A minibinder against a tetratricopeptide repeat protein from Spirulina

The starting design is a 68-residue minibinder that lays an extended N-terminal loop and two helices against a mostly helical surface of its target, a tetratricopeptide repeat protein from Spirulina.

Target sequence: MATRESLFLAYGEKQRLEQLAPLRMAMAANYLALGNGEQASELYQQAFTLAWAAQQYAYAGDALDALAALYSDYGQIDEAINLYQERIKAAQYAYDRYAVMETYDRIAQLHRRQGNYTAALNALRSGREVALELGHREGYFEEAMELVIQEQFEGN

Starting design: VKLKPFPDISQSEAQELFRIALPVAADDDDDDDDDAFARGIALFYAFIRAIRDGMSVSEAIRRLRRRR

Co-folded model of the target and the binder:
């Protein structure tokens, strides 16, 4: 007998629900392999909105990574940066400080490609702060900042 | 060609829409219990798409509650 006891339905539906975002992401990856980025984008958006609504923050973050990379590949760089900023929020909800650090690096790379050297340096400083907290990859961010400063000085 | 824009919805708004959609699906046990969950998920996505296409979040919630 189907019961409206939301706790039991939530457990069973939660298990089914936990498979939907990963399935959408796998389907999106297949469409990318076939060269259909528009359909892949739709499936990554579905995965994100479901995961975000269901408080599956690690899945939400993975979907945002894929979406941002896809938007960047389509030349929609401002949109990709905005999605990486959302990725940081999802990573914070998931307590994934490593993902926060990596996402600042990706934001900096996009700003650097646009010639927005001040914004690139600000993102790298934020990434370095997380690297210091983690005790990991501080030197990478320091070297990246030096390269951005050199590129800015050379008139790029 | 450009990729479609992301829907303008907050996390808490998406949670509310999702919570409403699932009880509607759970109340439908007439012939396919497997389909009740799927119908709730489809309803959630239908309103997410409507919001992307310009429906306000408050309108989406109002319409979804009427279907309960």
């Amino acid at each position: 007998m189907a019961t409206r006891e939301s706790l039991f339905l939530a457990y069973g539906e939660k298990q089914r629900l936990e498979q939907l975002a990963p399935l959408r992401m796998a389907m999106a990856a297949n469409y990318l392999a076939l060269g259909n980025g528009e359909q892949a984008s739709e499936l990554y958006q579905q995965a994100f909105t479901l995961a975000w609504a269901a408080q599956q923050y690690a899945y939400a973050g993975d979907a945002l990574d894929a979406l941002a990379a896809l938007y960047s590949d389509y030349g929609q760089i401002d949109e990709a940066i905005n999605l990486y900023q959302e990725r940081i929020k999802a990573a914070q909800y998931a307590y994934d400080r490593y993902a926060v650090m990596e996402t600042y690096d990706r934001i900096a790379q996009l700003h650097r490609r646009q010639g927005n050297y001040t914004a690139a340096l600000n993102a790298l400083r934020s990434g370095r702060e997380v690297a210091l907290e983690l005790g990991h990859r501080e030197g990478y961010f320091e070297e990246a900042m030096e390269l951005v400063i050199q590129e800015q000085f050379e008139g790029n | 060609v450009k990729l479609k824009p992301f829907p303008d919805i907050s996390q808490s708004e998406a949670q509310e829409l999702f919570r409403i959609a699932l009880p509607v699906a759970a109340d439908d046990d007439d012939d396919d219990d497997d389909d009740a969950f799927a119908r709730g998920i489809a309803l959630f996505y239908a309103f997410i798409r409507a919001i992307r296409d310009g429906m306000s979040v408050s309108e989406a919630i109002r319409r979804l509650r009427r279907r309960r």

From the binder's loop, L3 reaches toward target L70, Y71 and Y74, and F6 lies against target Q45, F48 and L83. The first helix brings Q11, A14, Q15 and F18 to the patch around target W52 and A53. The second runs from F37, beside target R16 and L17, through I41, F44, Y45 and I48 to R52, which pairs with target E42. All structures and effects here come from computed predictions, and none is measured.

The first step makes the binder replacements F6Y+S10L+Q11E, and the predicted effect is strongly negative. Y6 brings a hydroxyl toward target F48 and L83, E11 puts a charge where glutamine met target W52 and Y57, and L10 replaces a serine with no lasting contact. The variant cannot be placed reliably, and no single replacement can be blamed.

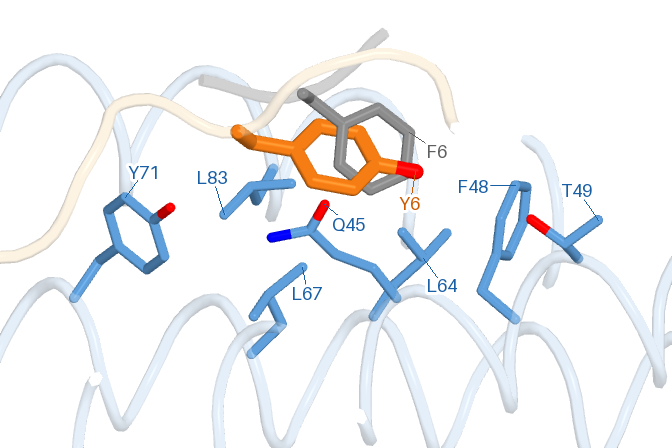
F6Y beside target Q45, F48, Y71 and L83, with the old side chain gray, the new one orange and the target's residues blue. The close-ups each come from a single predicted structure, whose polar contacts are dashed; only those that persist from model to model count as bonds in the text.

P7A, in the same loop, is predicted to be neutral. The proline only grazes target Q45 and T49, and alanine makes no consistent contact, so there seems little to lose. The starting design remains the current lead.

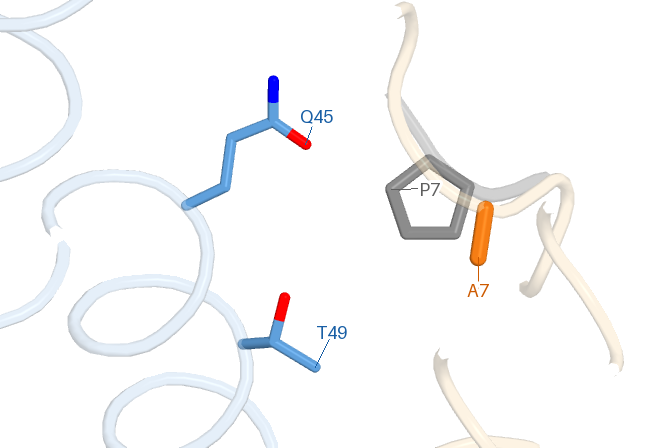
P7A near target Q45 and T49.

With K4P+Q11P+Y45P, the modelled interaction gets much weaker. The backbone of K4 was hydrogen bonded to target Q45 and Y71, Q11 met target W52 and Y57, and Y45 lay on target R24, Q46 and L50. No convincing arrangement remains. Two of the prolines fall in helices, which they could distort, although this step does not separate their effects.

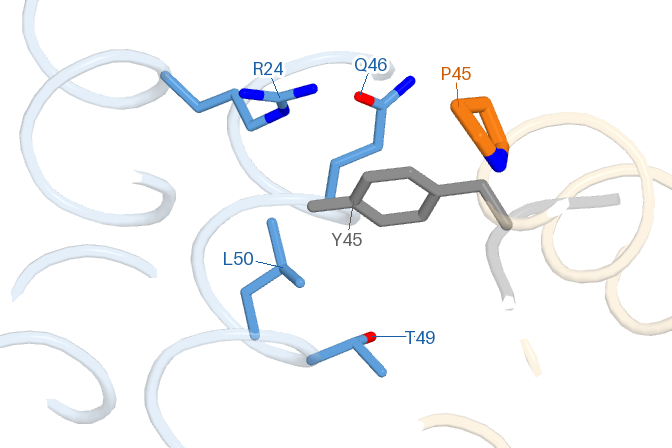
Y45P with target R24, Q46, T49 and L50.

F37I+A38S+R52L, all on the second helix, is heavily disfavored by the calculation. It removes the ring covering target E13, R16, L17 and L20, alters an alanine that brushes target R16, and gives up the salt bridge to target E42 and the hydrogen bond to target Q45. The complex is no longer well defined, and either end of the helix could be responsible.

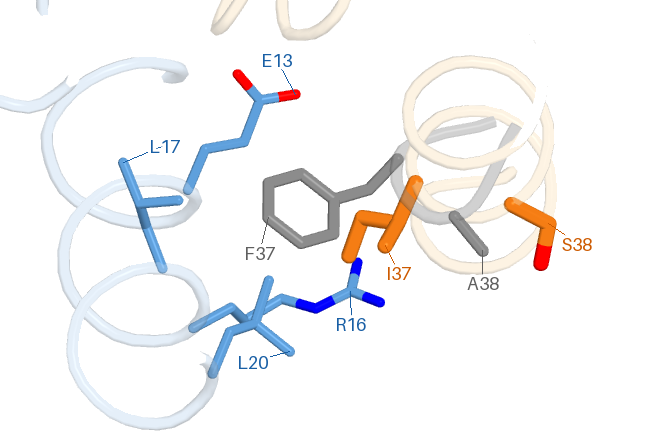
F37I+A38S laid onto the earlier design's pose, by target E13, R16, L17 and L20.

I41T is predicted to be very harmful. Isoleucine here sits against target L20, and with threonine the binder finds no dependable position. Threonine is shorter and carries a hydroxyl, so I infer that this part of the second helix needs to present a nonpolar surface to the leucine.

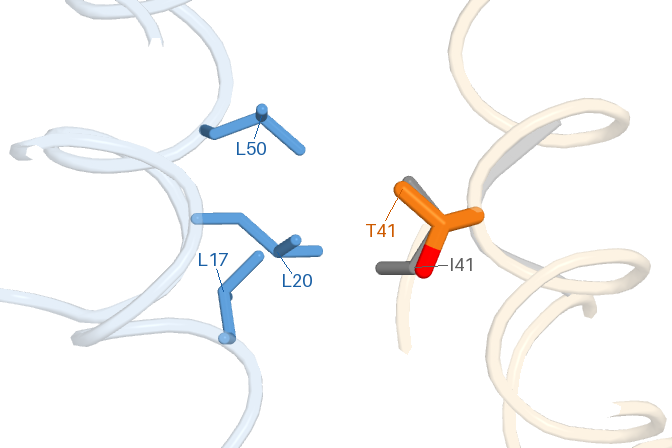
I41T facing target L17, L20 and L50.

Back in the loop, F6N has a large negative predicted effect. The ring that rested on target Q45, F48 and L83 becomes a small polar amide, and the docking becomes uncertain. Burying an amide is costly without hydrogen-bond partners, which suggests that the loop needs a hydrophobic anchor here.

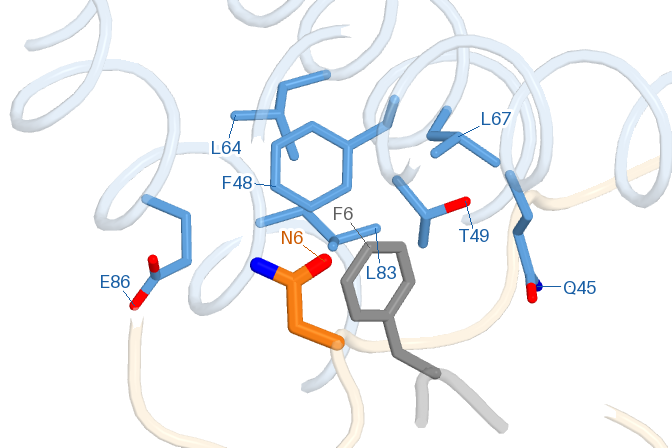
F6N laid onto the earlier design's pose, among target Q45, F48, L64, L67 and L83.

I48P is predicted to be severely deleterious. The isoleucine leans on target T49, whereas the variant has no trustworthy placement. Proline lacks the backbone NH that a helix uses for hydrogen bonding, so the cause may be a disturbed second helix as much as a lost contact.

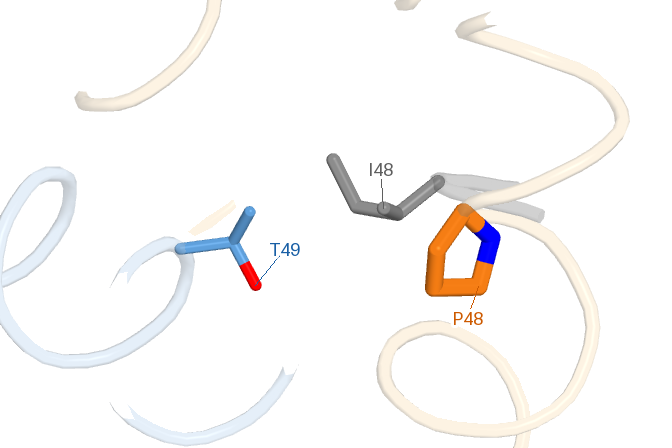
I48P laid onto the earlier design's pose, next to target T49.

On the first helix, F18Y makes the modelled interaction far weaker. Phenylalanine sits among target L17, L50, A53 and A54, all nonpolar, and adding one hydroxyl leaves the binder without a clear docking position. The patch probably cannot accommodate the polar tip, the extra length, or both.

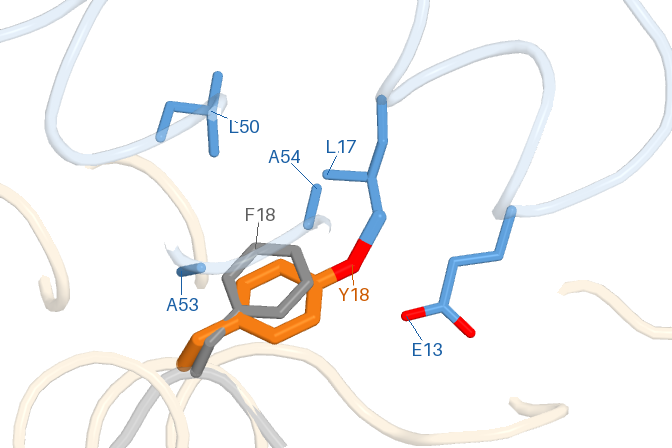
F18Y among target L17, L50, A53 and A54.

K4P, now on its own, is predicted to be helpful. The backbone at position 4 keeps its hydrogen bond to target Y71 and loses the one to target Q45. Elsewhere, binder P7 settles on that glutamine and binder D35 forms a salt bridge with target R16. Proline may stiffen the loop in a shape that suits the target. The earlier triple proline result therefore points toward Q11P, Y45P or the combination. The K4P design becomes the current lead.

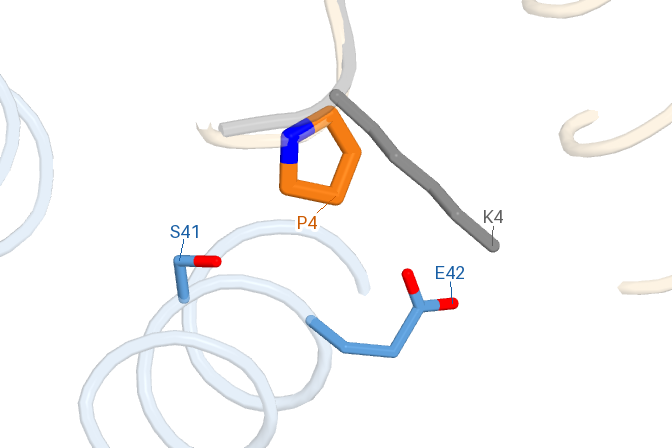
K4P near target S41 and E42.

F6L makes the modelled interaction stronger. In the current lead, phenylalanine touches target F48, L64, L67 and L83; leucine keeps F48 and L83 and trades the others for target Q45. Binder P4 regains the backbone hydrogen bond to that glutamine, and binder P7 shifts to target T49. A smaller side chain that is still hydrophobic may let the loop seat better. F6L is carried forward with K4P.

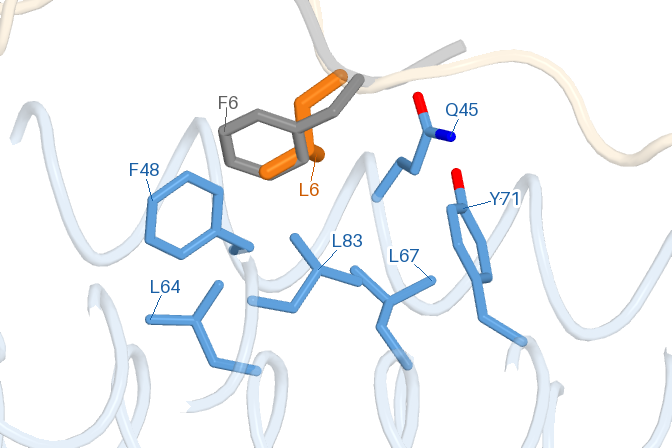
F6L among target Q45, F48, L64, L67 and L83.

P23E+D27A+Y45D is favored by the calculation. Y45 lay across target R24, Q46 and L50 and hydrogen bonded to the Q46 backbone; D45 instead forms a salt bridge with target R24. Binder Q15 regains target A53 and Q55, while binder F37 leaves target L20. The charge pair is an attractive explanation, but it is not isolated. Positions 23 and 27 make no lasting target contact before or after, yet replacing proline and aspartate could steady the first helix. All three join the current lead.

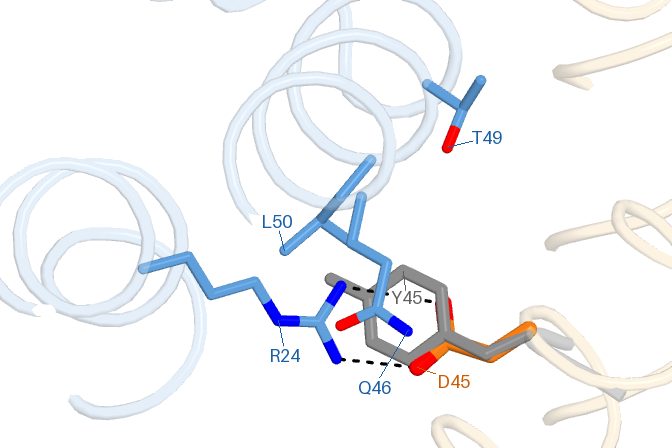
Y45D with target R24, Q46, T49 and L50.

For Q11P, the predicted effect is negative. Glutamine, at the start of the first helix, lies against target W52 and Y57 and hydrogen bonds to Y57 and the W52 backbone. Proline retains only the packing on W52, and binder F18 loses target L50. New contacts, including a hydrogen bond from binder Q15 to target Y57, apparently do not compensate.

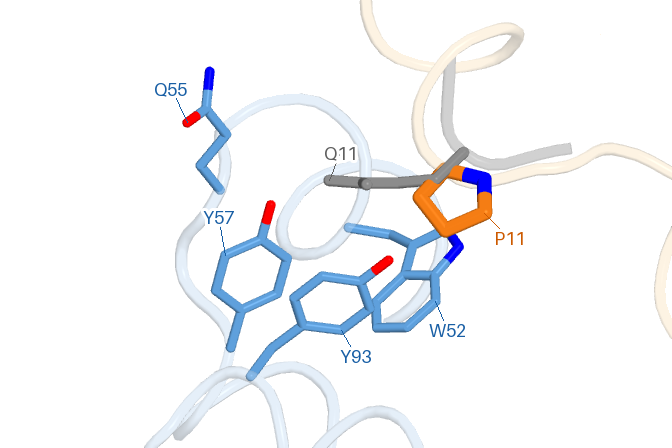
Q11P beside target W52, Q55, Y57 and Y93.

V1S+Q11P+I20T is predicted to be harmful. Position 1 slips off target E38 and only skims target Q76, P11 again lacks the glutamine's hydrogen bonds, and position 20 stays out of the interface. Binder F37 recovers target L20. Given the previous step, Q11P could account for the decline without help from the others.

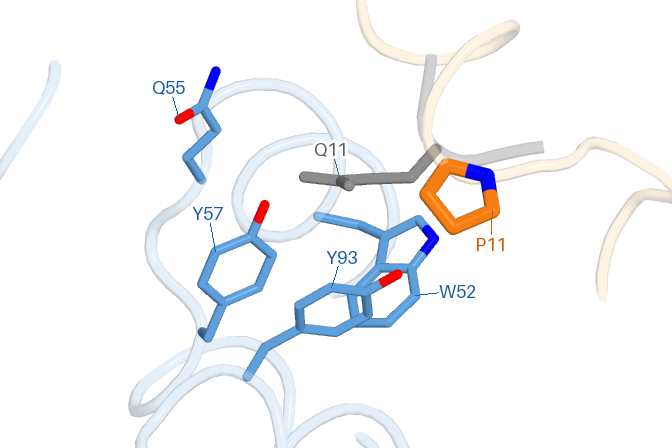
Q11P in the combined variant, with target W52, Q55, Y57 and Y93.

V1L+L6G+F18R is strongly disfavored by the calculation. Besides enlarging the residue that rests on target E38, this step removes the side chain anchored on target F48 and L83 and brings a charge to the nonpolar patch of target L7, L17, L50 and A53. No reliable complex emerges. Earlier single replacements make positions 6 and 18 both plausible causes.

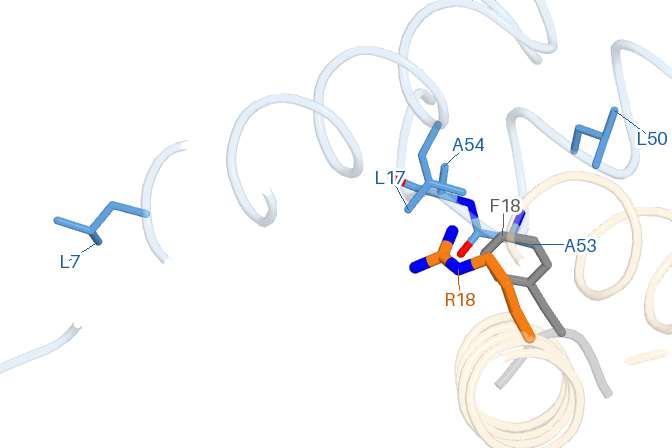
F18R among target L7, L17, L50, A53 and A54.

S10T, just before the first helix, is predicted to be harmless but brings no gain. Neither serine nor threonine holds a contact with the target, so the added methyl presumably has nothing to meet. The current lead keeps serine.

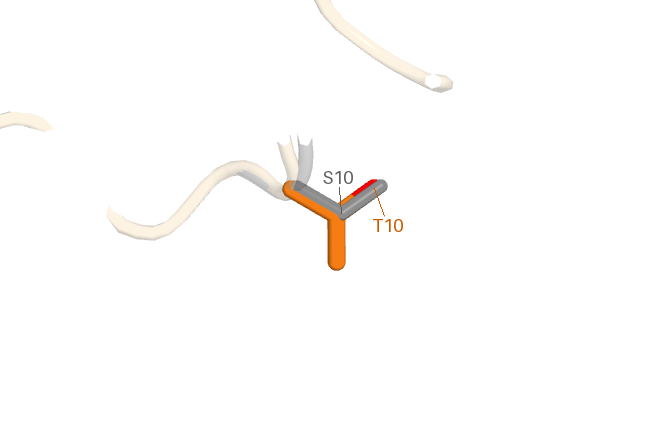
S10T, with no target residue close enough to be drawn.

S10T+Q15R+D33P leaves the modelled interaction about as strong as before. Arginine lies on target A53 and Q55 just as glutamine did, and loop positions 10 and 33 remain unengaged. Target R16 exchanges its salt bridge with binder D35 for a backbone hydrogen bond from binder D34, perhaps an even trade. None of these replacements is kept.

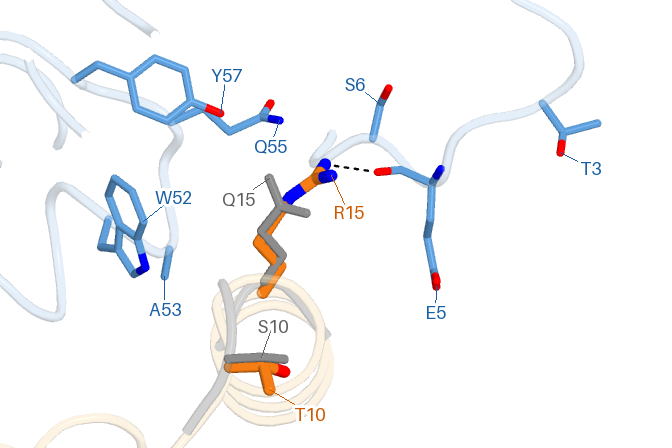
Q15R and S10T, with target E5, W52, A53, Q55 and Y57.

A14L+F18Y+F44D is predicted to be highly deleterious. All three original residues touch target A53, and the two phenylalanines also cover target L50. Leucine may crowd the space that alanine filled, tyrosine repeats a replacement already disfavored alone, and aspartate sets a charge against a largely nonpolar surface. The binder's position becomes uncertain, and the three effects cannot be separated.

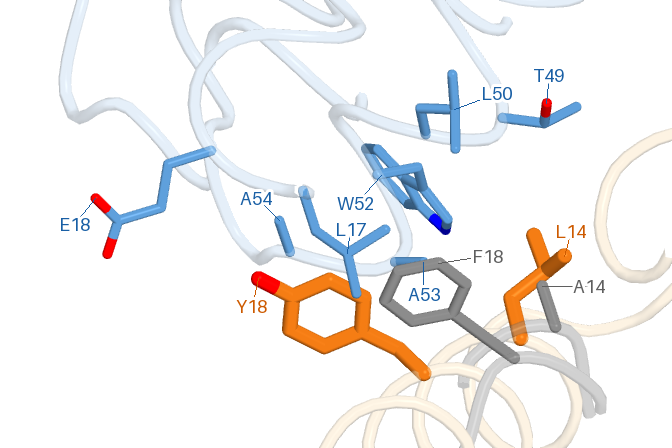
F18Y and A14L beside target L17, T49, L50, W52 and A53.

F18V is predicted to be neutral. Valine only just reaches target L7, L17 and A53, where phenylalanine packed against these and L50. Binder Q15 leaves target Q55 for target L7 and a hydrogen bond to the A53 backbone, and binder F44 loses target A53. The new contacts may offset the missing ring. Set beside F18Y, this suggests that the site tolerates a smaller nonpolar group much more readily than a longer, polar one. The current lead retains F18.

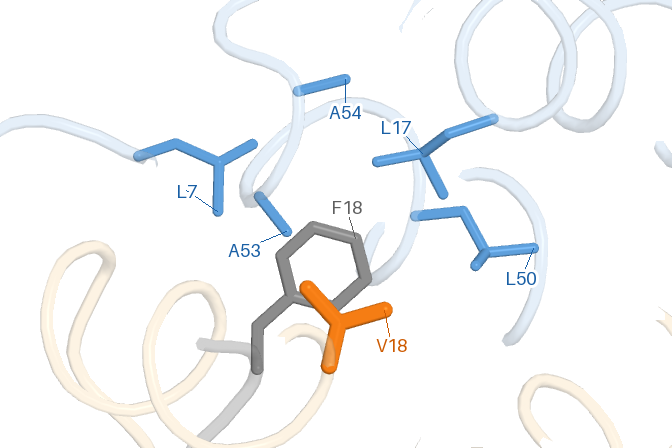
F18V among target L7, L17, L50, A53 and A54.

The best design overall carries K4P+F6L+P23E+D27A+Y45D. Its modelled interaction is far stronger than that of the starting design, and its interface is predicted with confidence.

Final design: VKLPPLPDISQSEAQELFRIALEVAAADDDDDDDDAFARGIALFDAFIRAIRDGMSVSEAIRRLRRRR

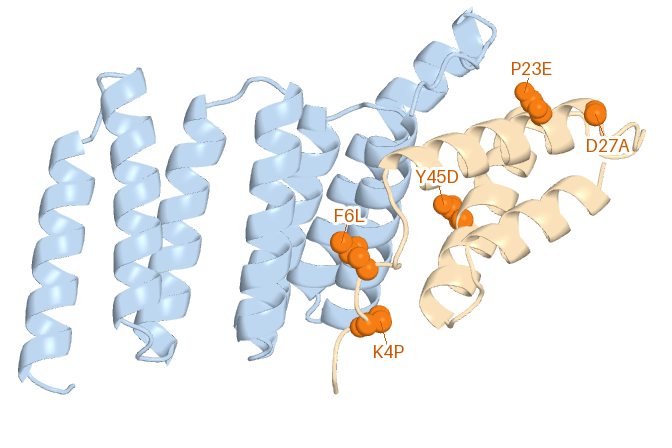
The whole final complex, with the target pale blue, the binder pale orange and the side chains that differ from the start as orange spheres.

Against this target, the predictions favor hydrophobic anchors bordered by polar partners. In the binder's loop, they prefer proline to lysine at position 4, and leucine to phenylalanine at position 6, against target F48 and L83. On the helices, they favor nonpolar side chains at position 18, near target L17 and A53, and at position 41, on target L20. Binder L3, F37, F44 and I48 complete this face, although their side chains' individual contributions are not established. Around it, glutamine at position 11 hydrogen bonds to target W52 and Y57, while binder R19, D35, D45 and R52 pair with target E5, R16, R24 and E42, respectively. Binder positions 10 and 15 appear more forgiving. The things to avoid, by these predictions, are polar groups at the hydrophobic anchors 6, 18 and 41, and proline at helical positions that contact the target.